# Reshaping a nanobody against a bacterial DNA polymerase

The surface in question belongs to a bacterial DNA-directed DNA polymerase, of which the sequence here may be a single domain. A helix runs beside a stretch of beta strands, with loops and the C-terminal tail nearby, presenting a mixture of charged and hydrophobic side chains.

Target sequence: MKFVAFDIETTGTVAGVDRIVELGGVAFENGQPVGRFSTLVNPMIPIPIGASRVNGITDDMVVGQPTIDKVLPDFAEFCGDLPLVAHNSPFDSQFLTSDIKLFEAPAPRGTVLDTLPVARKVFPGLLNYKLETLINHLAIEKTHFHRAEADAAYCGQLFIKILEKMGGNVGVENILALMGRPEFRFPQIIPSPKQLSLLGL

Starting nanobody: QWQLVESGGGLVQAGGSLRLSCTASGFTFSTRTRGWYRQTAGNEREWVAFIFSAGTTTYADSVKGRFTISRDNAKNTVYLQMNSLKPEDTAVYYCATLLGRSFLGDIYWGQGTPVTVSS

Predicted starting complex, target first:
Amino acid sequence: MKFVAFDIETTGTVAGVDRIVELGGVAFENGQPVGRFSTLVNPMIPIPIGASRVNGITDDMVVGQPTIDKVLPDFAEFCGDLPLVAHNSPFDSQFLTSDIKLFEAPAPRGTVLDTLPVARKVFPGLLNYKLETLINHLAIEKTHFHRAEADAAYCGQLFIKILEKMGGNVGVENILALMGRPEFRFPQIIPSPKQLSLLGL
Amino acid sequence: QWQLVESGGGLVQAGGSLRLSCTASGFTFSTRTRGWYRQTAGNEREWVAFIFSAGTTTYADSVKGRFTISRDNAKNTVYLQMNSLKPEDTAVYYCATLLGRSFLGDIYWGQGTPVTVSS
Repeated sequence: MKFVAFDIETTGTVAGVDRIVELGGVAFENGQPVGRFSTLVNPMIPIPIGASRVNGITDDMVVGQPTIDKVLPDFAEFCGDLPLVAHNSPFDSQFLTSDIKLFEAPAPRGTVLDTLPVARKVFPGLLNYKLETLINHLAIEKTHFHRAEADAAYCGQLFIKILEKMGGNVGVENILALMGRPEFRFPQIIPSPKQLSLLGL
Repeated sequence: QWQLVESGGGLVQAGGSLRLSCTASGFTFSTRTRGWYRQTAGNEREWVAFIFSAGTTTYADSVKGRFTISRDNAKNTVYLQMNSLKPEDTAVYYCATLLGRSFLGDIYWGQGTPVTVSS
């Protein structure tokens, strides 16, 4: 299965109020990482010290970095129509949806899958289903630490372990069935005819 | 007829620098994602660096901090500045343009330009 695993870092936990400060993605093909998307994001507000202590991202690091409206079109291009995978995906999806709507930005077109509810069913009996716990349980090799990119990579490796445990020929519909909630796709904001002309479409 | 033309490859000593260029000609491509792959003998092509339509750049871990991708949209050209070159950077470097709607979609390839980094 071809897919993009993704993760965000934020100034807090409330979509529409708090802001994205990092966006990471890793494209997988045939069980292997084959592409990476990683950028800091200038939230245009001060980063609370509590958030910086958790994610390691400070005001100085985001000065001169792109704002989310500049990042979203490129992230959408990176993801395309591939399935997207996140751990506890409603968190990331709510933040991205808020900014997609606010800026009328292009969005990824694929279905968003969540490794959290699926891992609970496929790997029962763990103390908790935090990403770190699952990584340790499955002996997934630790890689380079880039905060959101690193967590996206770990989520992608977790998803590969899920597919392996479920057996070969596992499709998106099989994963959706285990998630136990409606299929989610990001809203698709259609540019005006004038905007399409400027984009060369 | 459209094509991708790479230039700037060659032989260089370790620690040296090269600048690769890739110019698209013929039909005008939109501001599609462009980038570089490389291939060593007996291996699959691996991505090196991309610049996305709105200007986001991404790099393979092995080249991050040493290589810089840039573009000149007026010239329809993408550059790869390669600094602090190592023998393991020896490869054929391919210019790439993504034709599909995703990063893993169809890729249009250049002919490749060899880079040799001597120890």

All structures and binding outcomes here are computed, and none has been tested by experiment. Residues are numbered sequentially along each chain, without an antibody numbering scheme.

Each mutant is compared with the parent sequence, meaning the best design so far. The starting nanobody cannot be placed reliably on the target, so its residues have no dependable contacts.

## Phenylalanine in place of Ala54

The first substitution puts an aromatic ring where the binder's CDR2 loop has a methyl group. It yields a predicted binder about equivalent to the parent. The placement remains uncertain, and alanine stays.

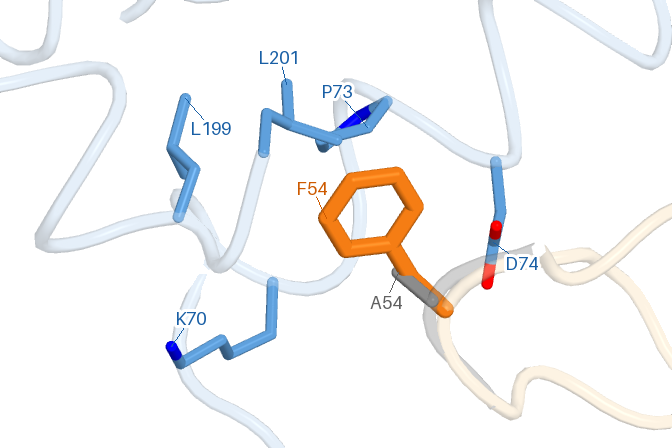
Phenylalanine (orange) in place of Ala54 (gray), with target Lys70, Pro73, Asp74, Leu199 and Leu201 in blue. Dashes in these pictures mark polar contacts in a single prediction; the discussion ignores those that don't recur across predictions.

## Threonine in place of Gly55

Next door in CDR2, flexible Gly55 acquires a branched side chain. Versus the parent, this mutant is predicted to bind worse. Glycine permits backbone angles that threonine resists, and the loop may need them.

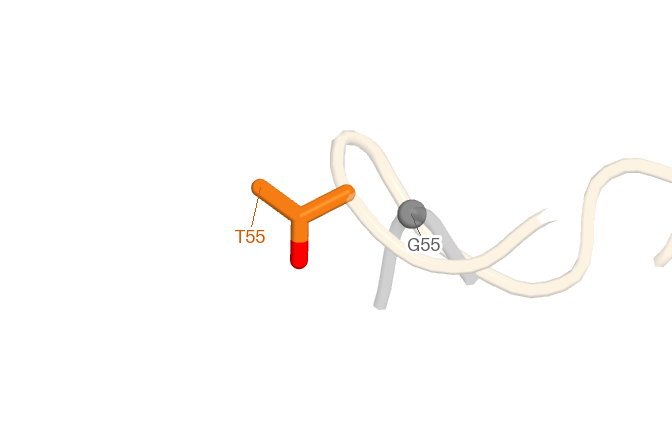
Threonine in place of Gly55, with the parent overlaid on the new pose and no target residue near enough to draw.

## Glycine in place of Ser53

This substitution removes a small polar side chain from CDR2. The modelled interaction with the target is weakened. No reliable contacts explain why, though the loop may become too floppy.

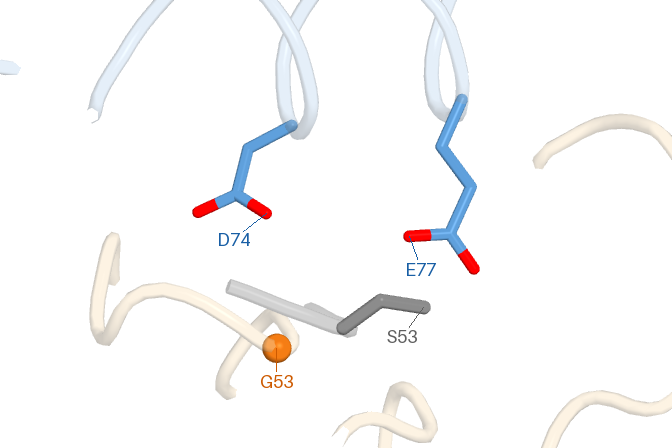
Glycine in place of Ser53, with target Asp74 and Glu77.

## Valine in place of Phe52

Here CDR2 trades an aromatic ring for a smaller hydrophobic group. Predicted engagement of the target wanes. The complex is still unsettled, but valine plausibly offers too little surface to bury.

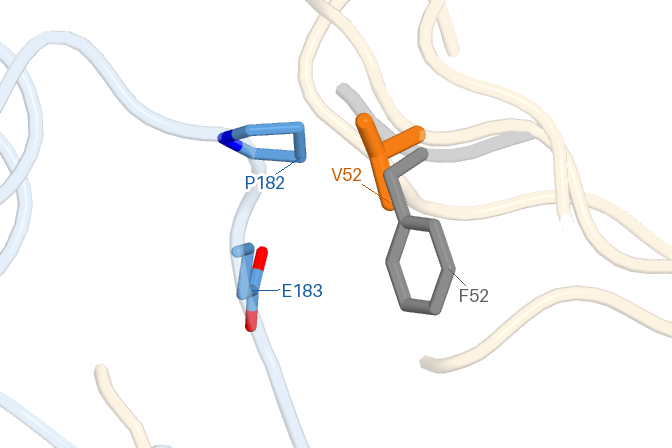
Valine in place of Phe52, with target Pro182 and Glu183 and the parent overlaid on the new pose.

## Threonine in place of Arg101, tyrosine in place of Phe103

The binder's CDR3 loses a positive charge, and its phenyl ring gains a hydroxyl. If both substitutions are made, the nanobody is expected to bind worse. Their effects cannot be separated.

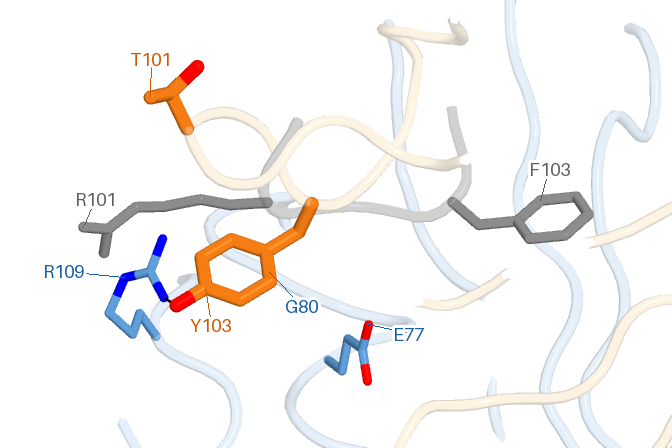
Threonine in place of Arg101 and tyrosine in place of Phe103, with target Glu77, Gly80 and Arg109 and the parent overlaid on the new pose.

## Leucine in place of Gly55

Introduce a bulky hydrophobic residue at this CDR2 glycine, and what you get is a decline in predicted binding. Leucine and threonine differ chemically yet both lose, suggesting that a side chain itself is the problem.

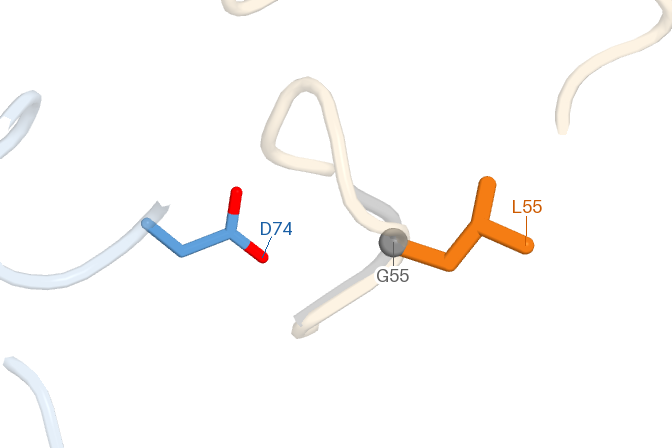
Leucine in place of Gly55, with target Asp74.

## Asparagine in place of Thr56

This CDR2 substitution exchanges a hydroxyl and a methyl for an amide. It yields a looser predicted binder. Polarity alone apparently cannot stand in for threonine's shape.

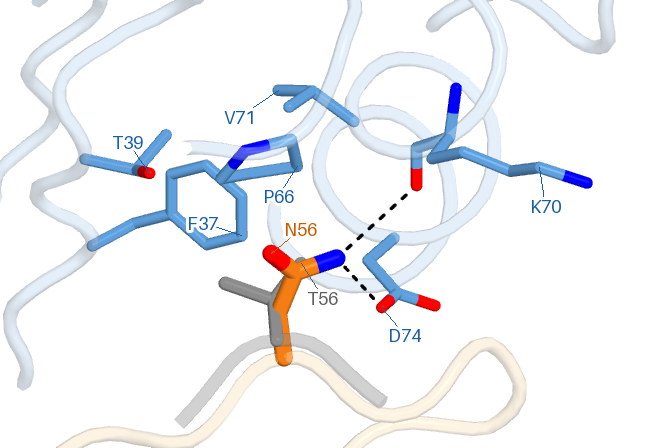
Asparagine in place of Thr56, with target residues including Phe37, Thr39 and Asp74.

## Glycine in place of Ala54

Binder position 54 now loses its methyl group. Versus the parent, the mutant binds worse in the prediction. Extra flexibility may be the cost, although there are no trustworthy contacts to check.

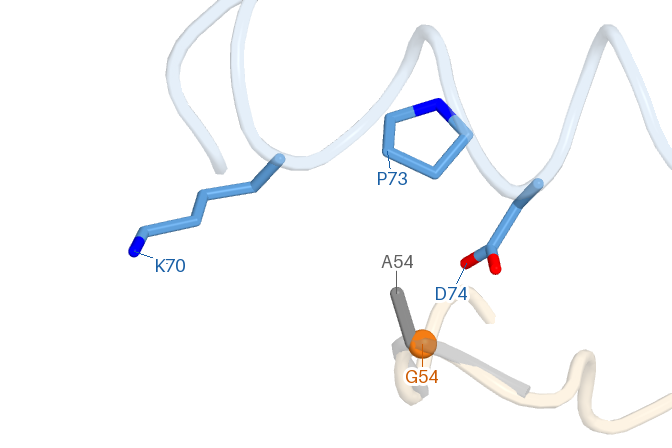
Glycine in place of Ala54, with target Lys70, Pro73 and Asp74.

## Valine in place of Thr33, glutamine in place of Phe103

CDR1 gives up a hydroxyl while CDR3 swaps a ring for an amide. The computed interaction is weakened. Either change could be responsible, and the starting sequence remains the parent.

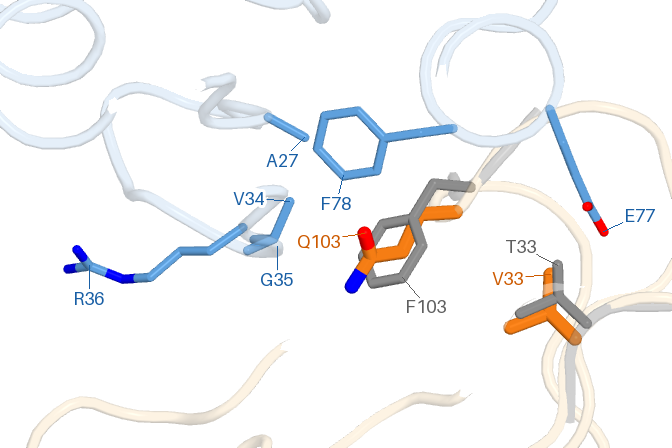
Valine in place of Thr33 and glutamine in place of Phe103, with target residues including Gly35, Glu77 and Phe78.

## Arginine in place of Ser53

A long, positively charged side chain replaces the CDR2 serine, which has no established partner. Predicted engagement intensifies, and this mutant becomes the parent sequence.

The nanobody now has a credible position on the target. Its Arg53 lies against target Glu77 and hydrogen-bonds to the backbone of target Leu199, while its own backbone bonds to target Asp74. Arginine probably suits this spot because it complements the acidic helix and is long enough to reach the tail.

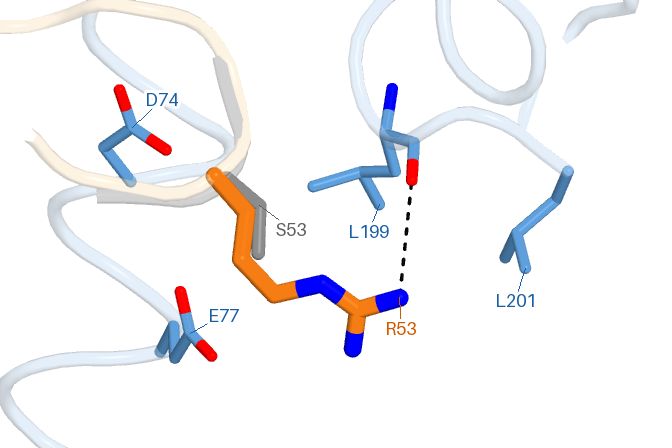
Arginine in place of Ser53, with target Asp74, Glu77, Leu199 and Leu201.

## Glutamate in place of Thr58

Thr58 of CDR2 rests against target Phe37. If glutamate goes here, the nanobody is expected to bind far worse. The defined binding mode disappears, perhaps because a carboxylate is costly to shield from water beside an aromatic ring.

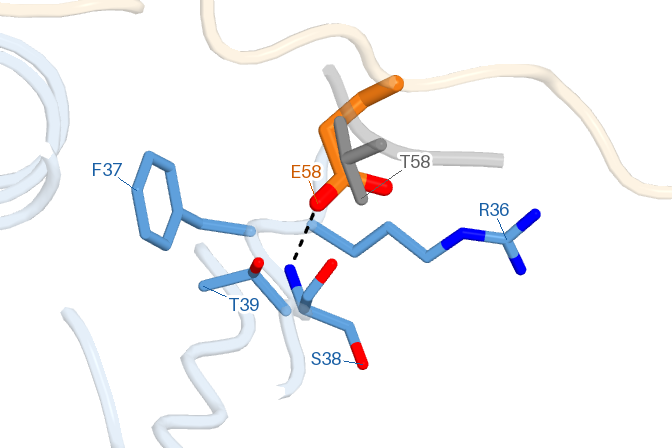
Glutamate in place of Thr58, with target Arg36, Phe37, Ser38 and Thr39.

## Glutamine in place of Thr58, proline in place of Arg101

In the parent, Thr58 contacts target Phe37, while Arg101 of CDR3 only grazes target Glu77. Introduce glutamine and proline, respectively, and you get an improvement in predicted binding. Both are carried forward.

Gln58 lies against target Phe37 and Ser38 and hydrogen-bonds to the latter's backbone. Pro101 just brushes target Glu77, Phe78 and Gly80. Nearby, binder Ser102 gains hydrogen bonds to the Phe78 backbone and binder Leu104 meets target Glu29, though binder Thr33 loses its bond to Glu77.

A neutral amide may fit where charged glutamate does not, and proline may stiffen CDR3, but neither can be credited alone.

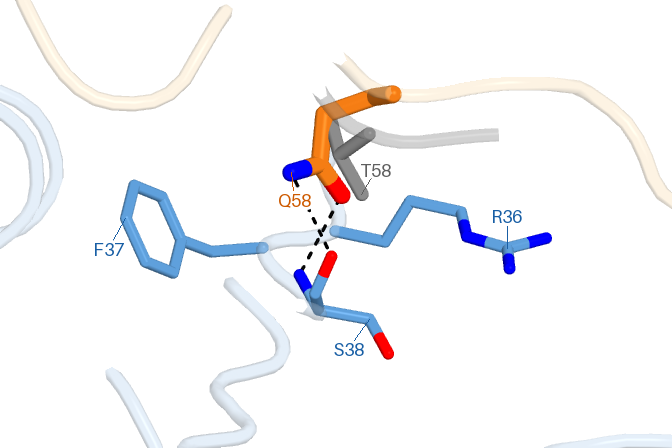
Glutamine in place of Thr58, with target Arg36, Phe37 and Ser38.

## Arginine in place of Phe103

The binder's Phe103 nestles against target Gly35 and Phe78. Arginine here yields a far looser predicted binder, with no dependable placement. The likely reason is that a charge replaces a ring in a nonpolar spot. The earlier paired mutants with more polar residues here fit that reading.

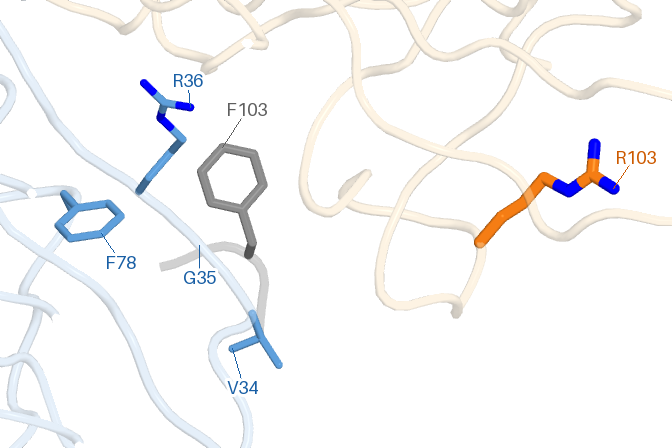
Arginine in place of Phe103, overlaid on the parent's pose, with target Val34, Gly35, Arg36 and Phe78.

## Glycine in place of Ser102

Ser102 of CDR3 touches target Phe78 and hydrogen-bonds to its backbone through both side chain and main chain. Versus the parent, the glycine mutant is predicted to bind far better, and it becomes the new parent sequence.

Gly102 itself only skims the target from Glu77 to Gly80. Elsewhere, binder Thr33 regains its bond to target Glu77, and the backbone of binder Tyr59 bonds to target Arg36, although binder Lys64 brings a like charge near that arginine. Binder Ala54, Thr56 and Leu104 lose contact with target Pro73, Thr39 and Glu29, respectively.

This mixed exchange does not obviously explain so large a gain. Glycine after proline may allow a turn that seats the whole nanobody more comfortably.

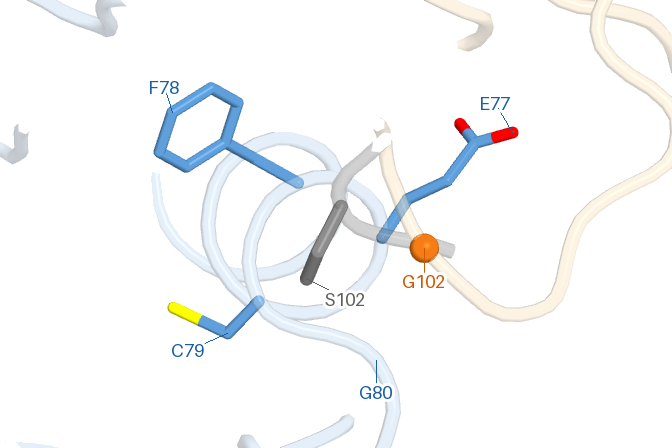
Glycine in place of Ser102, with target Glu77, Phe78, Cys79 and Gly80 and the previous parent overlaid on the new pose.

## Phenylalanine in place of Ala54, in the current parent

Binder Ala54 now touches target Leu198 and bonds through its backbone to target Asp74. In the phenylalanine mutant, the modelled interaction is weakened.

The backbone bond survives and the ring reaches target Pro73, Asp74 and Leu199, but binder Arg53 no longer rests against Leu199. The ring may compete with the arginine, which would explain why it made little difference when position 53 was serine.

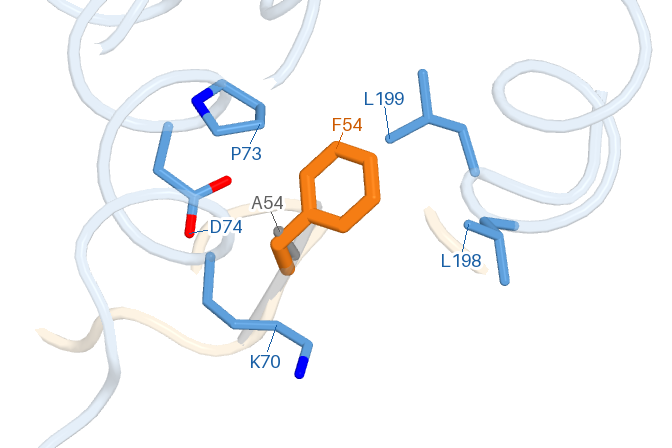
Phenylalanine in place of Ala54, with target Lys70, Pro73, Asp74, Leu198 and Leu199.

## Phenylalanine in place of Ala54, serine in place of Gly100

Binder Ala54 contacts target Asp74 and Leu198, whereas Gly100 of CDR3 has no consistent partner. With both replaced, predicted engagement wanes sharply.

Phe54 makes the same contacts as in the single mutant and adds target Leu201, while binder Arg53 again loses its packing against Leu199. Ser100 finds no steady partner, but binder Gly102 gains a backbone bond with target Glu77. Since phenylalanine alone costs less, serine probably adds a penalty, perhaps by distorting CDR3.

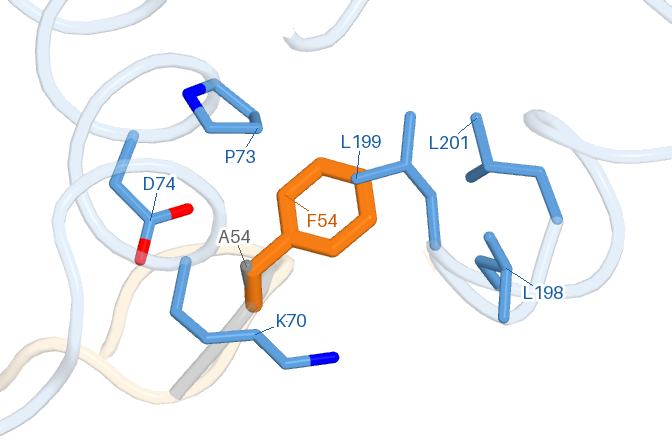
Phenylalanine in place of Ala54 in the double mutant, with target residues including Pro73, Asp74, Leu199 and Leu201.

## Lysine in place of Thr56

Binder Thr56 sits against target Phe37 and Asp74, bonding to the aspartate through both hydroxyl and backbone. If lysine replaces it, the nanobody is expected to bind far worse, and its placement becomes uncertain. Opposite charge apparently cannot make up for a short, well-positioned hydroxyl, which asparagine also lacks.

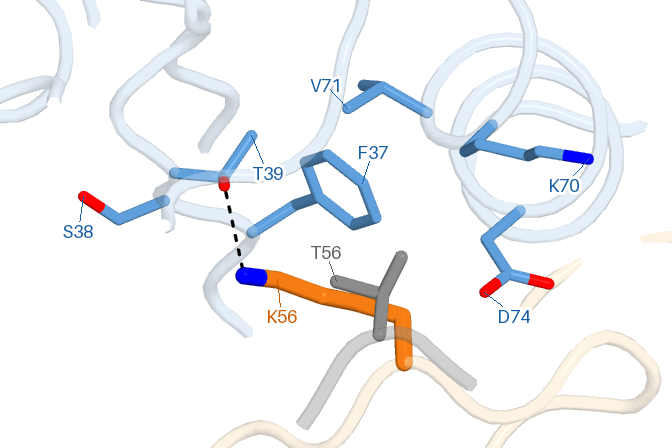
Lysine in place of Thr56, with target residues including Phe37, Lys70 and Asp74.

## What this target wants from a binder

The best design carries arginine in place of Ser53, glutamine in place of Thr58, proline in place of Arg101 and glycine in place of Ser102. It is predicted to bind far better than the start, with a confidently modelled interface.

Final sequence: QWQLVESGGGLVQAGGSLRLSCTASGFTFSTRTRGWYRQTAGNEREWVAFIFRAGTTQYADSVKGRFTISRDNAKNTVYLQMNSLKPEDTAVYYCATLLGPGFLGDIYWGQGTPVTVSS

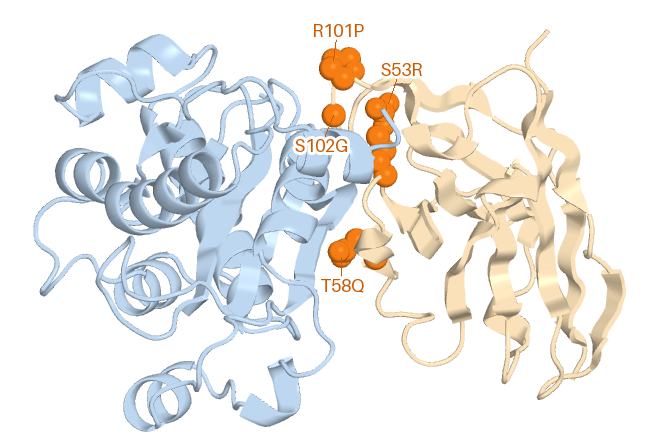
The final complex, with the target pale blue, the binder pale orange and side chains that differ from the start as orange spheres.

The predictions favor a CDR2 wrapped around target Asp74, which accepts hydrogen bonds from the backbone of binder residues 53 to 56 and from the Thr56 hydroxyl. That loop does best with aromatic Phe52 against target Phe37 and Phe78, long cationic Arg53, small Ala54, Gly55 and Thr56. A neutral polar residue at binder position 58 meets the neighboring strand.

In CDR3, they favor a Gly100, Pro101, Gly102 stretch followed by hydrophobic residues. Pro101 contacts target Asp81, Phe103 covers target Gly35 and Phe78, and Leu104 lies among target Lys2, Ala27, Val34 and Leu82. Binder Thr33 adds a hydrogen bond to target Glu77, while the framework holds target Arg36 through Trp47 packing and an Asp61 salt bridge.

The predictions disfavor lysine at binder position 56, glutamate at 58 and arginine at 103, along with bulk at 54 beside Arg53 and side chains at 55 and probably 100. Extra local contacts are no guarantee of better predicted binding, and on this surface loop shape appears to matter at least as much.